User: The site on this target, an ATP-binding cassette domain-containing protein from Streptomyces, features a helical tryptophan beside an arginine. We start from an 80-residue minibinder.

Target: MIDLRVRTGAVTVLLGGADSGAFRLLRVLGLLTPPDGGRVLLDGRDTSRLPRWELADIRRDRFGYVLPECGLLPRHSAGRNVLLPYDGRYGPADERAALVLERVGVPPCRASYRPDELSESERCRVVLARALVNGPSAVLVEEPTAGLPEAEGRRLLTLLGELADEGRAVVITARGHDVLAAAHEVHRLTAAGLRSITRRRVAG

Starting binder: MKVEKIFGYENLTIEDLLIIDNFFKIFKKQPEVAKKLEKAEKEGKLVKLELRRLEDGKFYLKIKLEDGEVFEQEKDIFKD

This is the structural model for those sequences.
């Protein structure tokens, strides 16, 4: 049984490997997978009783996802990939895509590039731009530094810290200790400690 | 190229989910469609969800209900 509260304005690290349940916990927190038991609360509301339409609204409105299975569609430009979840709330799509690409350090002129025309670091940043496009209050990131050179990993962690400083909840899973320098809170998970979770409460 | 998916959380990629969630926004703007789909989902009467990526860059979503009723929508989700 896990009782976890996720704080806005902070980077929370879930430390553990795949056998610890940290990766599953992240997906449960993001409303991508139902919990095995217990419940996930959003603003005090039990999400396990919500219909799919309402869950879809919440995912689109409140969450950004940077997960390993989050690929870019190879036949679509970076800008079009960024816009997959976009619901028009910030105006014209091309302008919004350019803004979030710039925020993550991808020159907006590269919005027309396909994923195979981008570096690995740029592809990761395009995925992060996609996660930001609807202005989420929570960003969920699995192993953000895995597979990146040390300097690129540090720059990504700095960016994630900045996103948290802007008032977002940022939740990171990691196996290694390199992410701890960016963390405000750290939770170590093992297979014995995985049960259920109380989802973070958005502070008013 | 066309990609057929069997409806369910455990079988979706995150990209598919993001696209499908965006289509649900479109269907919610059509009150009669929204009512039928919400009722069918709560009653477990969705039979098949098919998401296709069209060659012109548009997406096509088809939802088939247990009674044979079909809802389908083609949309360029990038131009809304």
């Amino acid at each position: 049984m896990i009782d976890l509260r996720v704080r806005t304005g902070a980077v929370t690290v879930l430390l553990g490997g795949a056998d610890s349940g940290a990766f599953r916990l992240l997906r449960v927190l993001g409303l991508l997978t139902p919990p095995d038991g217990g419940r996930v609360l959003l603003d005090g509301r039990d999400t396990s009783r919500l219909p799919r339409w309402e869950l879809a609204d919440i995912r689109r409105d409140r969450f950004g996802y940077v997960l390993p299975e989050c690929g870019l569609l190879p036949r679509h430009s970076a800008g079009r990939n960024v816009l997959l979840p976009y619901d028009g709330r910030y105006g014209p799509a091309d302008e919004r895509a350019a803004l979030v690409l710039e925020r993550v350090g991808v020159p907006p002129c590269r919005a027309s590039y396909r994923p195979d025309e981008l570096s690995e670091s740029e592809r990761c940043r395009v995925v992060l731009a996609r996660a930001l496009v609807n202005g989420p209050s929570a960003v969920l990131v699995e192993e953000p530094t895995a597979g990146l050179p040390e300097a690129e990993g540090r720059r990504l962690l700095t960016l994630l810290g900045e996103l948290a400083d802007e008032g977002r909840a940022v939740v990171i899973t990691a196996r290694g200790h390199d992410v701890l320098a960016a963390a405000h809170e750290v939770h170590r998970l093992t297979a014995a400690g995985l049960r259920s979770i109380t989802r973070r409460r958005v502070a008013g | 190229m066309k990609v057929e998916k069997i409806f369910g959380y455990e079988n979706l990629t995150i990209e598919d989910l993001l696209i499908i969630d965006n289509f649900f926004k479109i269907f919610k703007k059509q009150p009669e469609v929204a009512k039928k789909l919400e009722k069918a989902e709560k009653e477990g009467k969705l039979v098949k969800l098919e998401l296709r990526r069209l060659e012109d860059g548009k997406f096509y979503l088809k939802i088939k209900l247990e009674d044979g009723e079909v809802f389908e929508q083609e949309k360029d989700i990038f131009k809304d």

How does it sit?

Expert: The binder's first helix runs from that tryptophan, target W53, to a patch around target L73 and L84, and its second helix flanks W53. Every structure and binding effect here is computed, not measured. The best design so far serves as the template.

User: What does K25Q/K28V do to predicted binding?

Expert: Decline, and a large one. Binder K25 touches target R60 and hydrogen-bonds to the D87 backbone, while K28 lies against W53 and pairs with D57. The variant has no reliable pose. Removing two positive charges near target aspartates may be responsible.

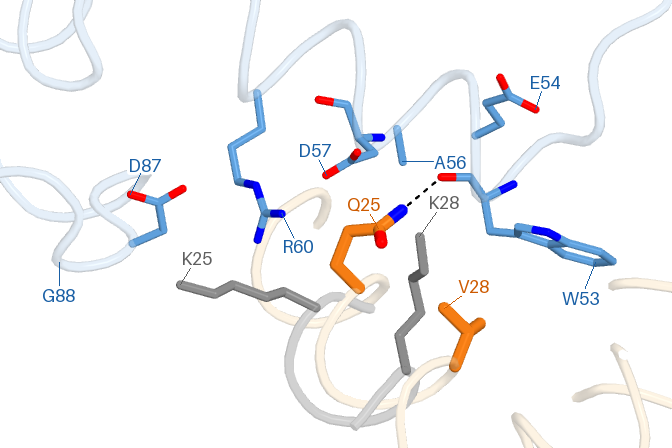
K25Q/K28V near target W53, D57, R60 and D87, with old side chains gray, new ones orange and target residues blue. Throughout, dashed lines are the polar contacts of just the one model drawn; the discussion ignores those that don't recur across predictions.

User: How is binding affected by Y9F/E15D/F24M/E41N?

Expert: Very negatively, the prediction says. Binder Y9, F24 and E41 all meet target R52, and E15 bonds to G71 and R130. Both ends of the interface change, and with no trustworthy pose, no single substitution can be blamed.

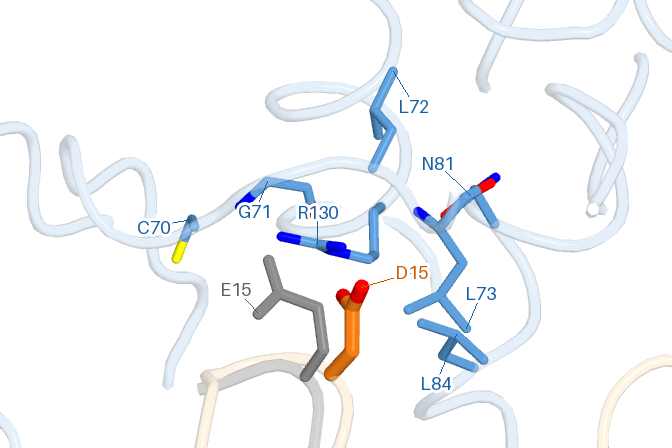
E15D, laid onto the earlier pose, near target G71, L73 and R130.

User: What would you expect from I14V/L37I?

Expert: Roughly unchanged predicted binding, so the template stays. Binder V14 keeps target L32, Y65 and C70 and adds L67, while I37 still touches W53. A few contacts shift elsewhere, but both positions seem to tolerate these similar hydrophobic side chains.

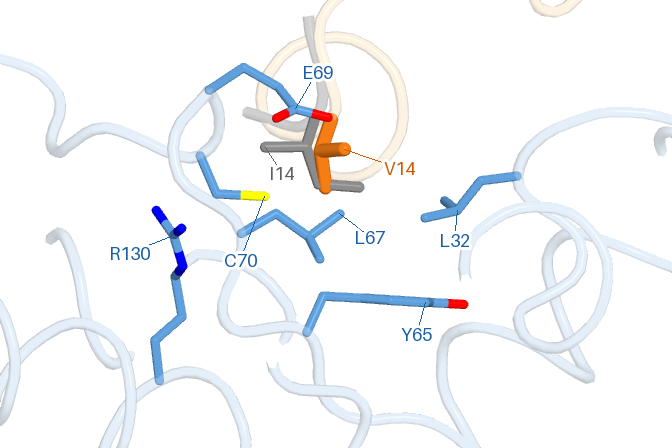
I14V among target L32, Y65, L67 and C70.

User: Is E38V enhancing, neutral or detrimental?

Expert: Neutral in the model, and not kept. Valine rests against target W53 as the glutamate does, suggesting that this contact needs no charge.

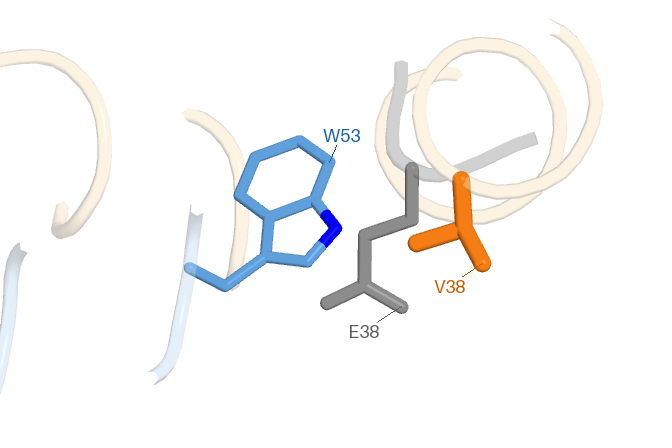
E38V beside target W53.

User: Is F7Y a downgrade from the template?

Expert: No, a predicted lateral move, also not kept. Binder F7 lies against target R52, whereas tyrosine only grazes it, and binder A34 gains contact with W53. Close packing at position 7 appears dispensable.

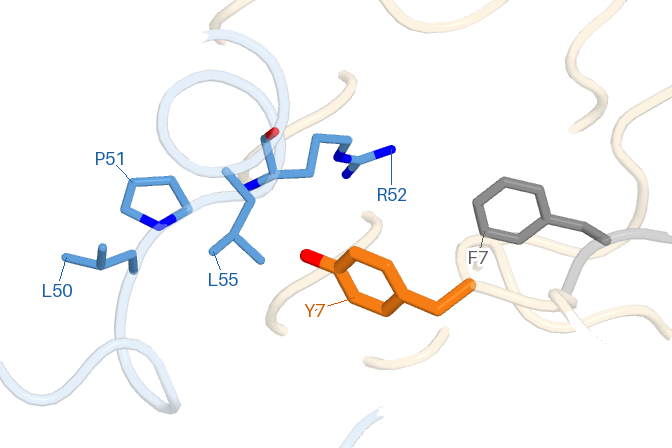
F7Y near target R52, with the old binder laid onto the new pose.

User: A verdict on the predicted effect of Y9E/I14K/E15S/K25Q?

Expert: Decline, a steep one, leaving no dependable pose. Lysine puts a charge where binder I14 meets hydrophobic target L32, Y65 and C70, and serine cannot reproduce E15's salt bridge to R130. Either could hurt, as could changing the contacts with target R52 and D87.

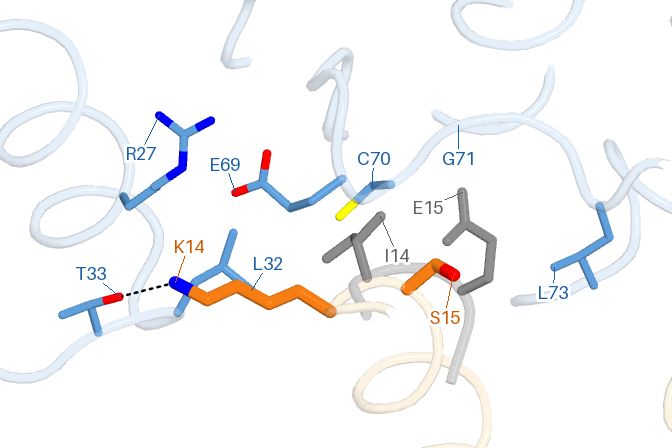
E15S and I14K near target L32, C70, G71 and L73.

User: How does F59W affect binding?

Expert: Negatively, by prediction. Binder F59 reaches from a strand to target L73 and H76. The variant yields no convincing pose, so it is only an inference that the larger ring fits poorly.

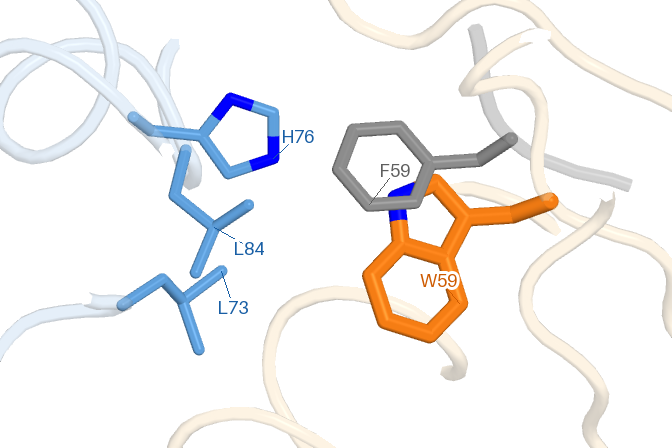
F59W near target L73, H76 and L84.

User: What should I expect from E15T/N22Q?

Expert: Stronger predicted binding, and this becomes the template. Binder T15 gives up the salt bridge to target R130 but keeps the G71 backbone bond and L73 contact. Where N22 bonds only to target L84's backbone, the longer Q22 also reaches those of P85 and Y86. Its amide may account for the gain, though neither substitution appears alone.

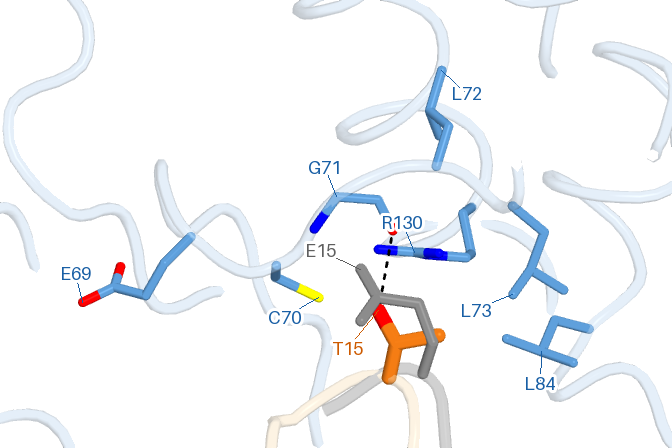
E15T near target G71, L73 and R130.

User: How would you classify I14F/K28R/L37I/E41N?

Expert: Strongly detrimental, as modelled. Binder F14 and R28 keep their predecessors' partners, and I37 sits closer to target W53. N41 still hydrogen-bonds to target R52 but loses packing on it and P51, while binder R53 and F59 leave target L73. Crowding by F14 or the shorter reach of N41 might contribute, but the contacts do not settle it.

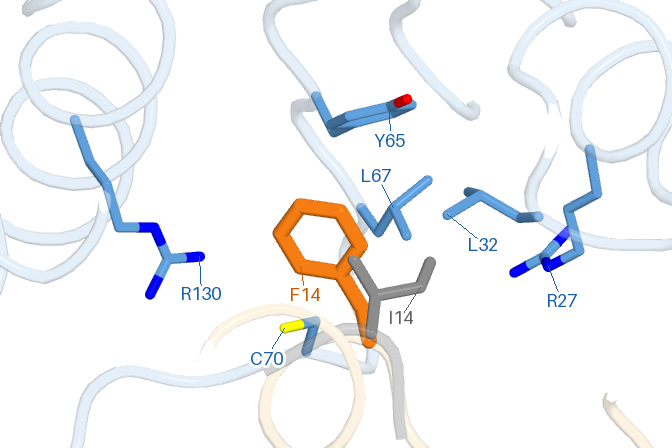
I14F among target L32, Y65, L67 and C70.

User: Would M1Q/K25P/F27Y/F59P be a downgrade?

Expert: Yes, a large predicted downgrade, with a shifted pose. Binder P25 hardly reaches target R60, and P59 loses L73. Y27 gains target R52, while position 1 stays out of contact. Proline lacks a backbone hydrogen-bond donor, so it probably disturbs both the helix at 25 and the strand at 59.

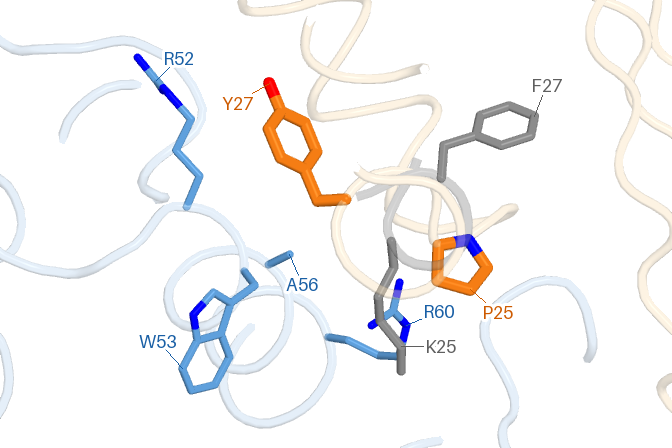
K25P and F27Y near target R52 and R60, with the old binder laid onto the new pose.

User: Can you sum up L49I?

Expert: Improvement, in the prediction, making it the new template. Binder L49, on a strand, has no steady target contact, and I49 only brushes target R52. Elsewhere, the binder's I14 and T15 gain backbone bonds to target E69, and Q22 bonds to R60. Isoleucine suits strands and may help seat the binder indirectly.

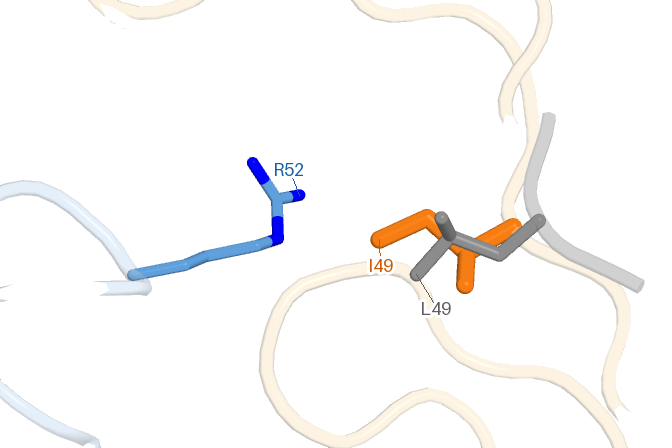
L49I near target R52.

User: How does binding respond to L12A/A34M/E38D/L46I?

Expert: Positively, according to the model, and all four carry forward. Binder M34 and I46 newly touch target W53, and D38 adds a hydrogen bond to it. A12 stays out of contact, while binder E4 gains a salt bridge to target R75. Enclosing the tryptophan's broad ring plausibly helps, though the credit cannot be divided.

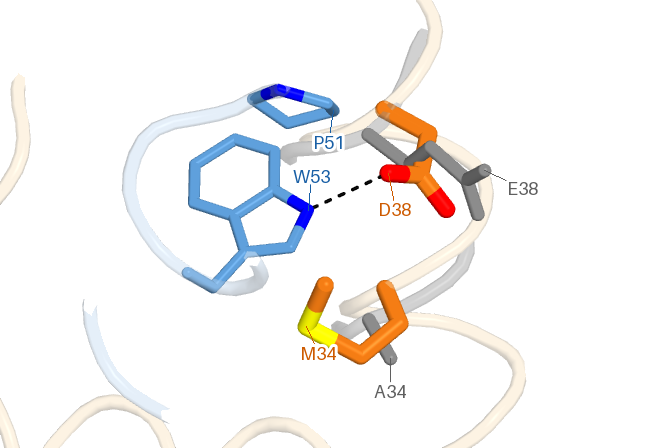
E38D and A34M near target P51 and W53.

User: What would you expect with T13R/T15Y?

Expert: Much weaker predicted binding. Binder R13 loses the threonine's contact with target E69. Y15 touches target C70, G71 and L73 but lacks the hydrogen bonds that T15 now makes to E69, G71 and R130. The pose shifts, perhaps because these bulky side chains keep the helix from approaching the target loop.

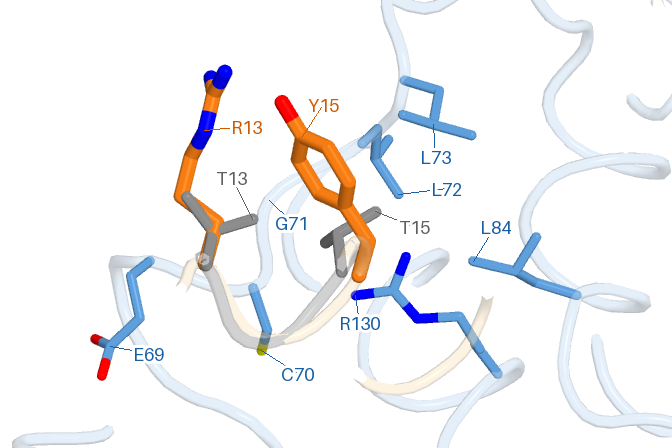
T15Y and T13R near target E69, G71, L73 and R130.

User: Enhancing, neutral or detrimental for L17D?

Expert: Detrimental, by a wide computed margin. Binder L17 packs against target L32 and R59, while aspartate scarcely touches L32 and forms no salt bridge with R59. Binder E4 and Y9 also lose their partners. The spot seems to need hydrophobic bulk despite the nearby arginine.

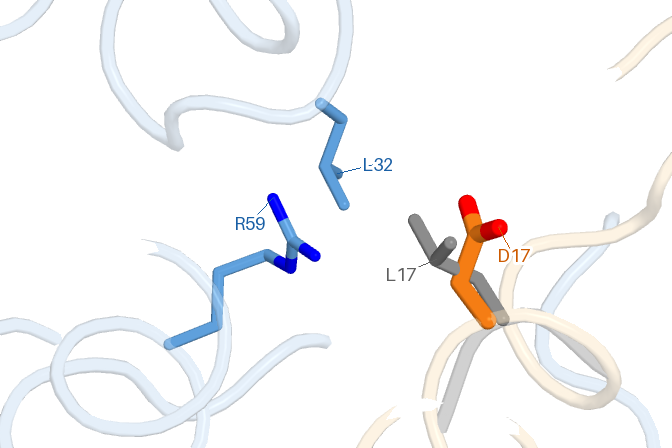
L17D near target L32 and R59.

User: Should D21E/F24Y/K25E/L37M count as a downgrade?

Expert: Yes, a severe predicted one. Binder E21 keeps the salt bridge to target R59 but loses the backbone bond to R60. Y24 trades target R52 for A56, and M37 leaves W53. E25 pairs with R60 but sits near the like-charged D57. The new salt bridge apparently cannot offset these combined changes.

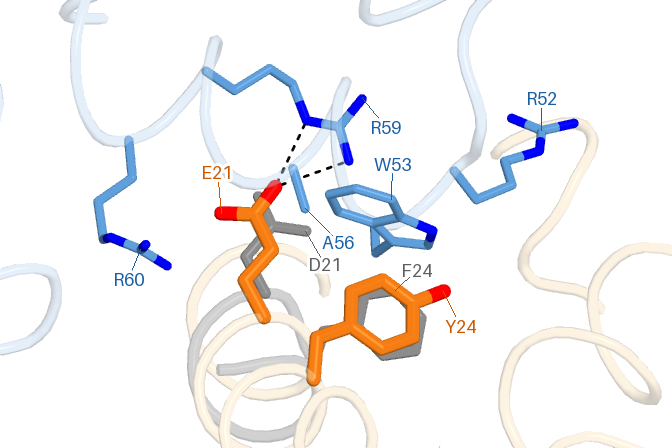
D21E and F24Y near target R52, W53, A56, R59 and R60.

User: Which design is best overall, and what does this target want?

Expert: The best carries L12A/E15T/N22Q/A34M/E38D/L46I/L49I. It is predicted to bind far better than the start, with a confidently modelled interface.

Final binder: MKVEKIFGYENATITDLLIIDQFFKIFKKQPEVMKKLDKAEKEGKIVKIELRRLEDGKFYLKIKLEDGEVFEQEKDIFKD

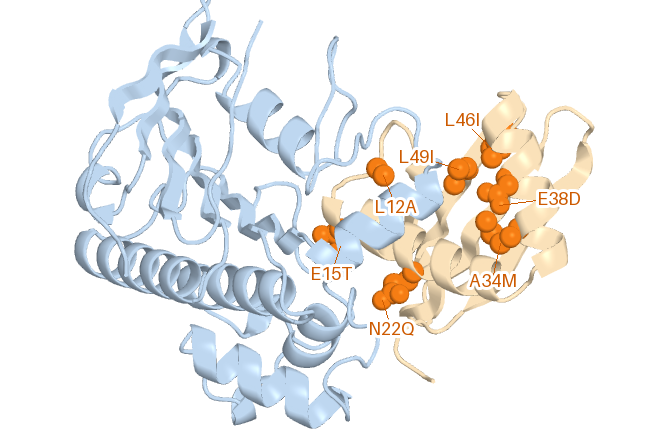
The final complex, with the target pale blue, the binder pale orange and side chains that differ from the start as orange spheres.

The predictions favor surrounding target W53 with hydrophobic side chains at binder 24, 34, 37 and 46, joined by K28 and a hydrogen-bonding D38. Binder Y9, F24 and E41 cover target R52.

Along the first helix, they favor isoleucine or valine at 14 and leucine at 17 against target L32, with L18 and I19 against L84. Binder T15 and Q22 supply hydrogen bonds to target backbone, while D21 and K28 pair with target R59 and D57. In the strands, isoleucine suits 49 and phenylalanine suits 59.

The clearest things to avoid are aspartate at 17 and tryptophan at 59, each unfavorable alone. Prolines in the helix or strand, bulky residues at 13 to 15, and replacing K25 or E41 also look risky, though that evidence comes only from combined substitutions.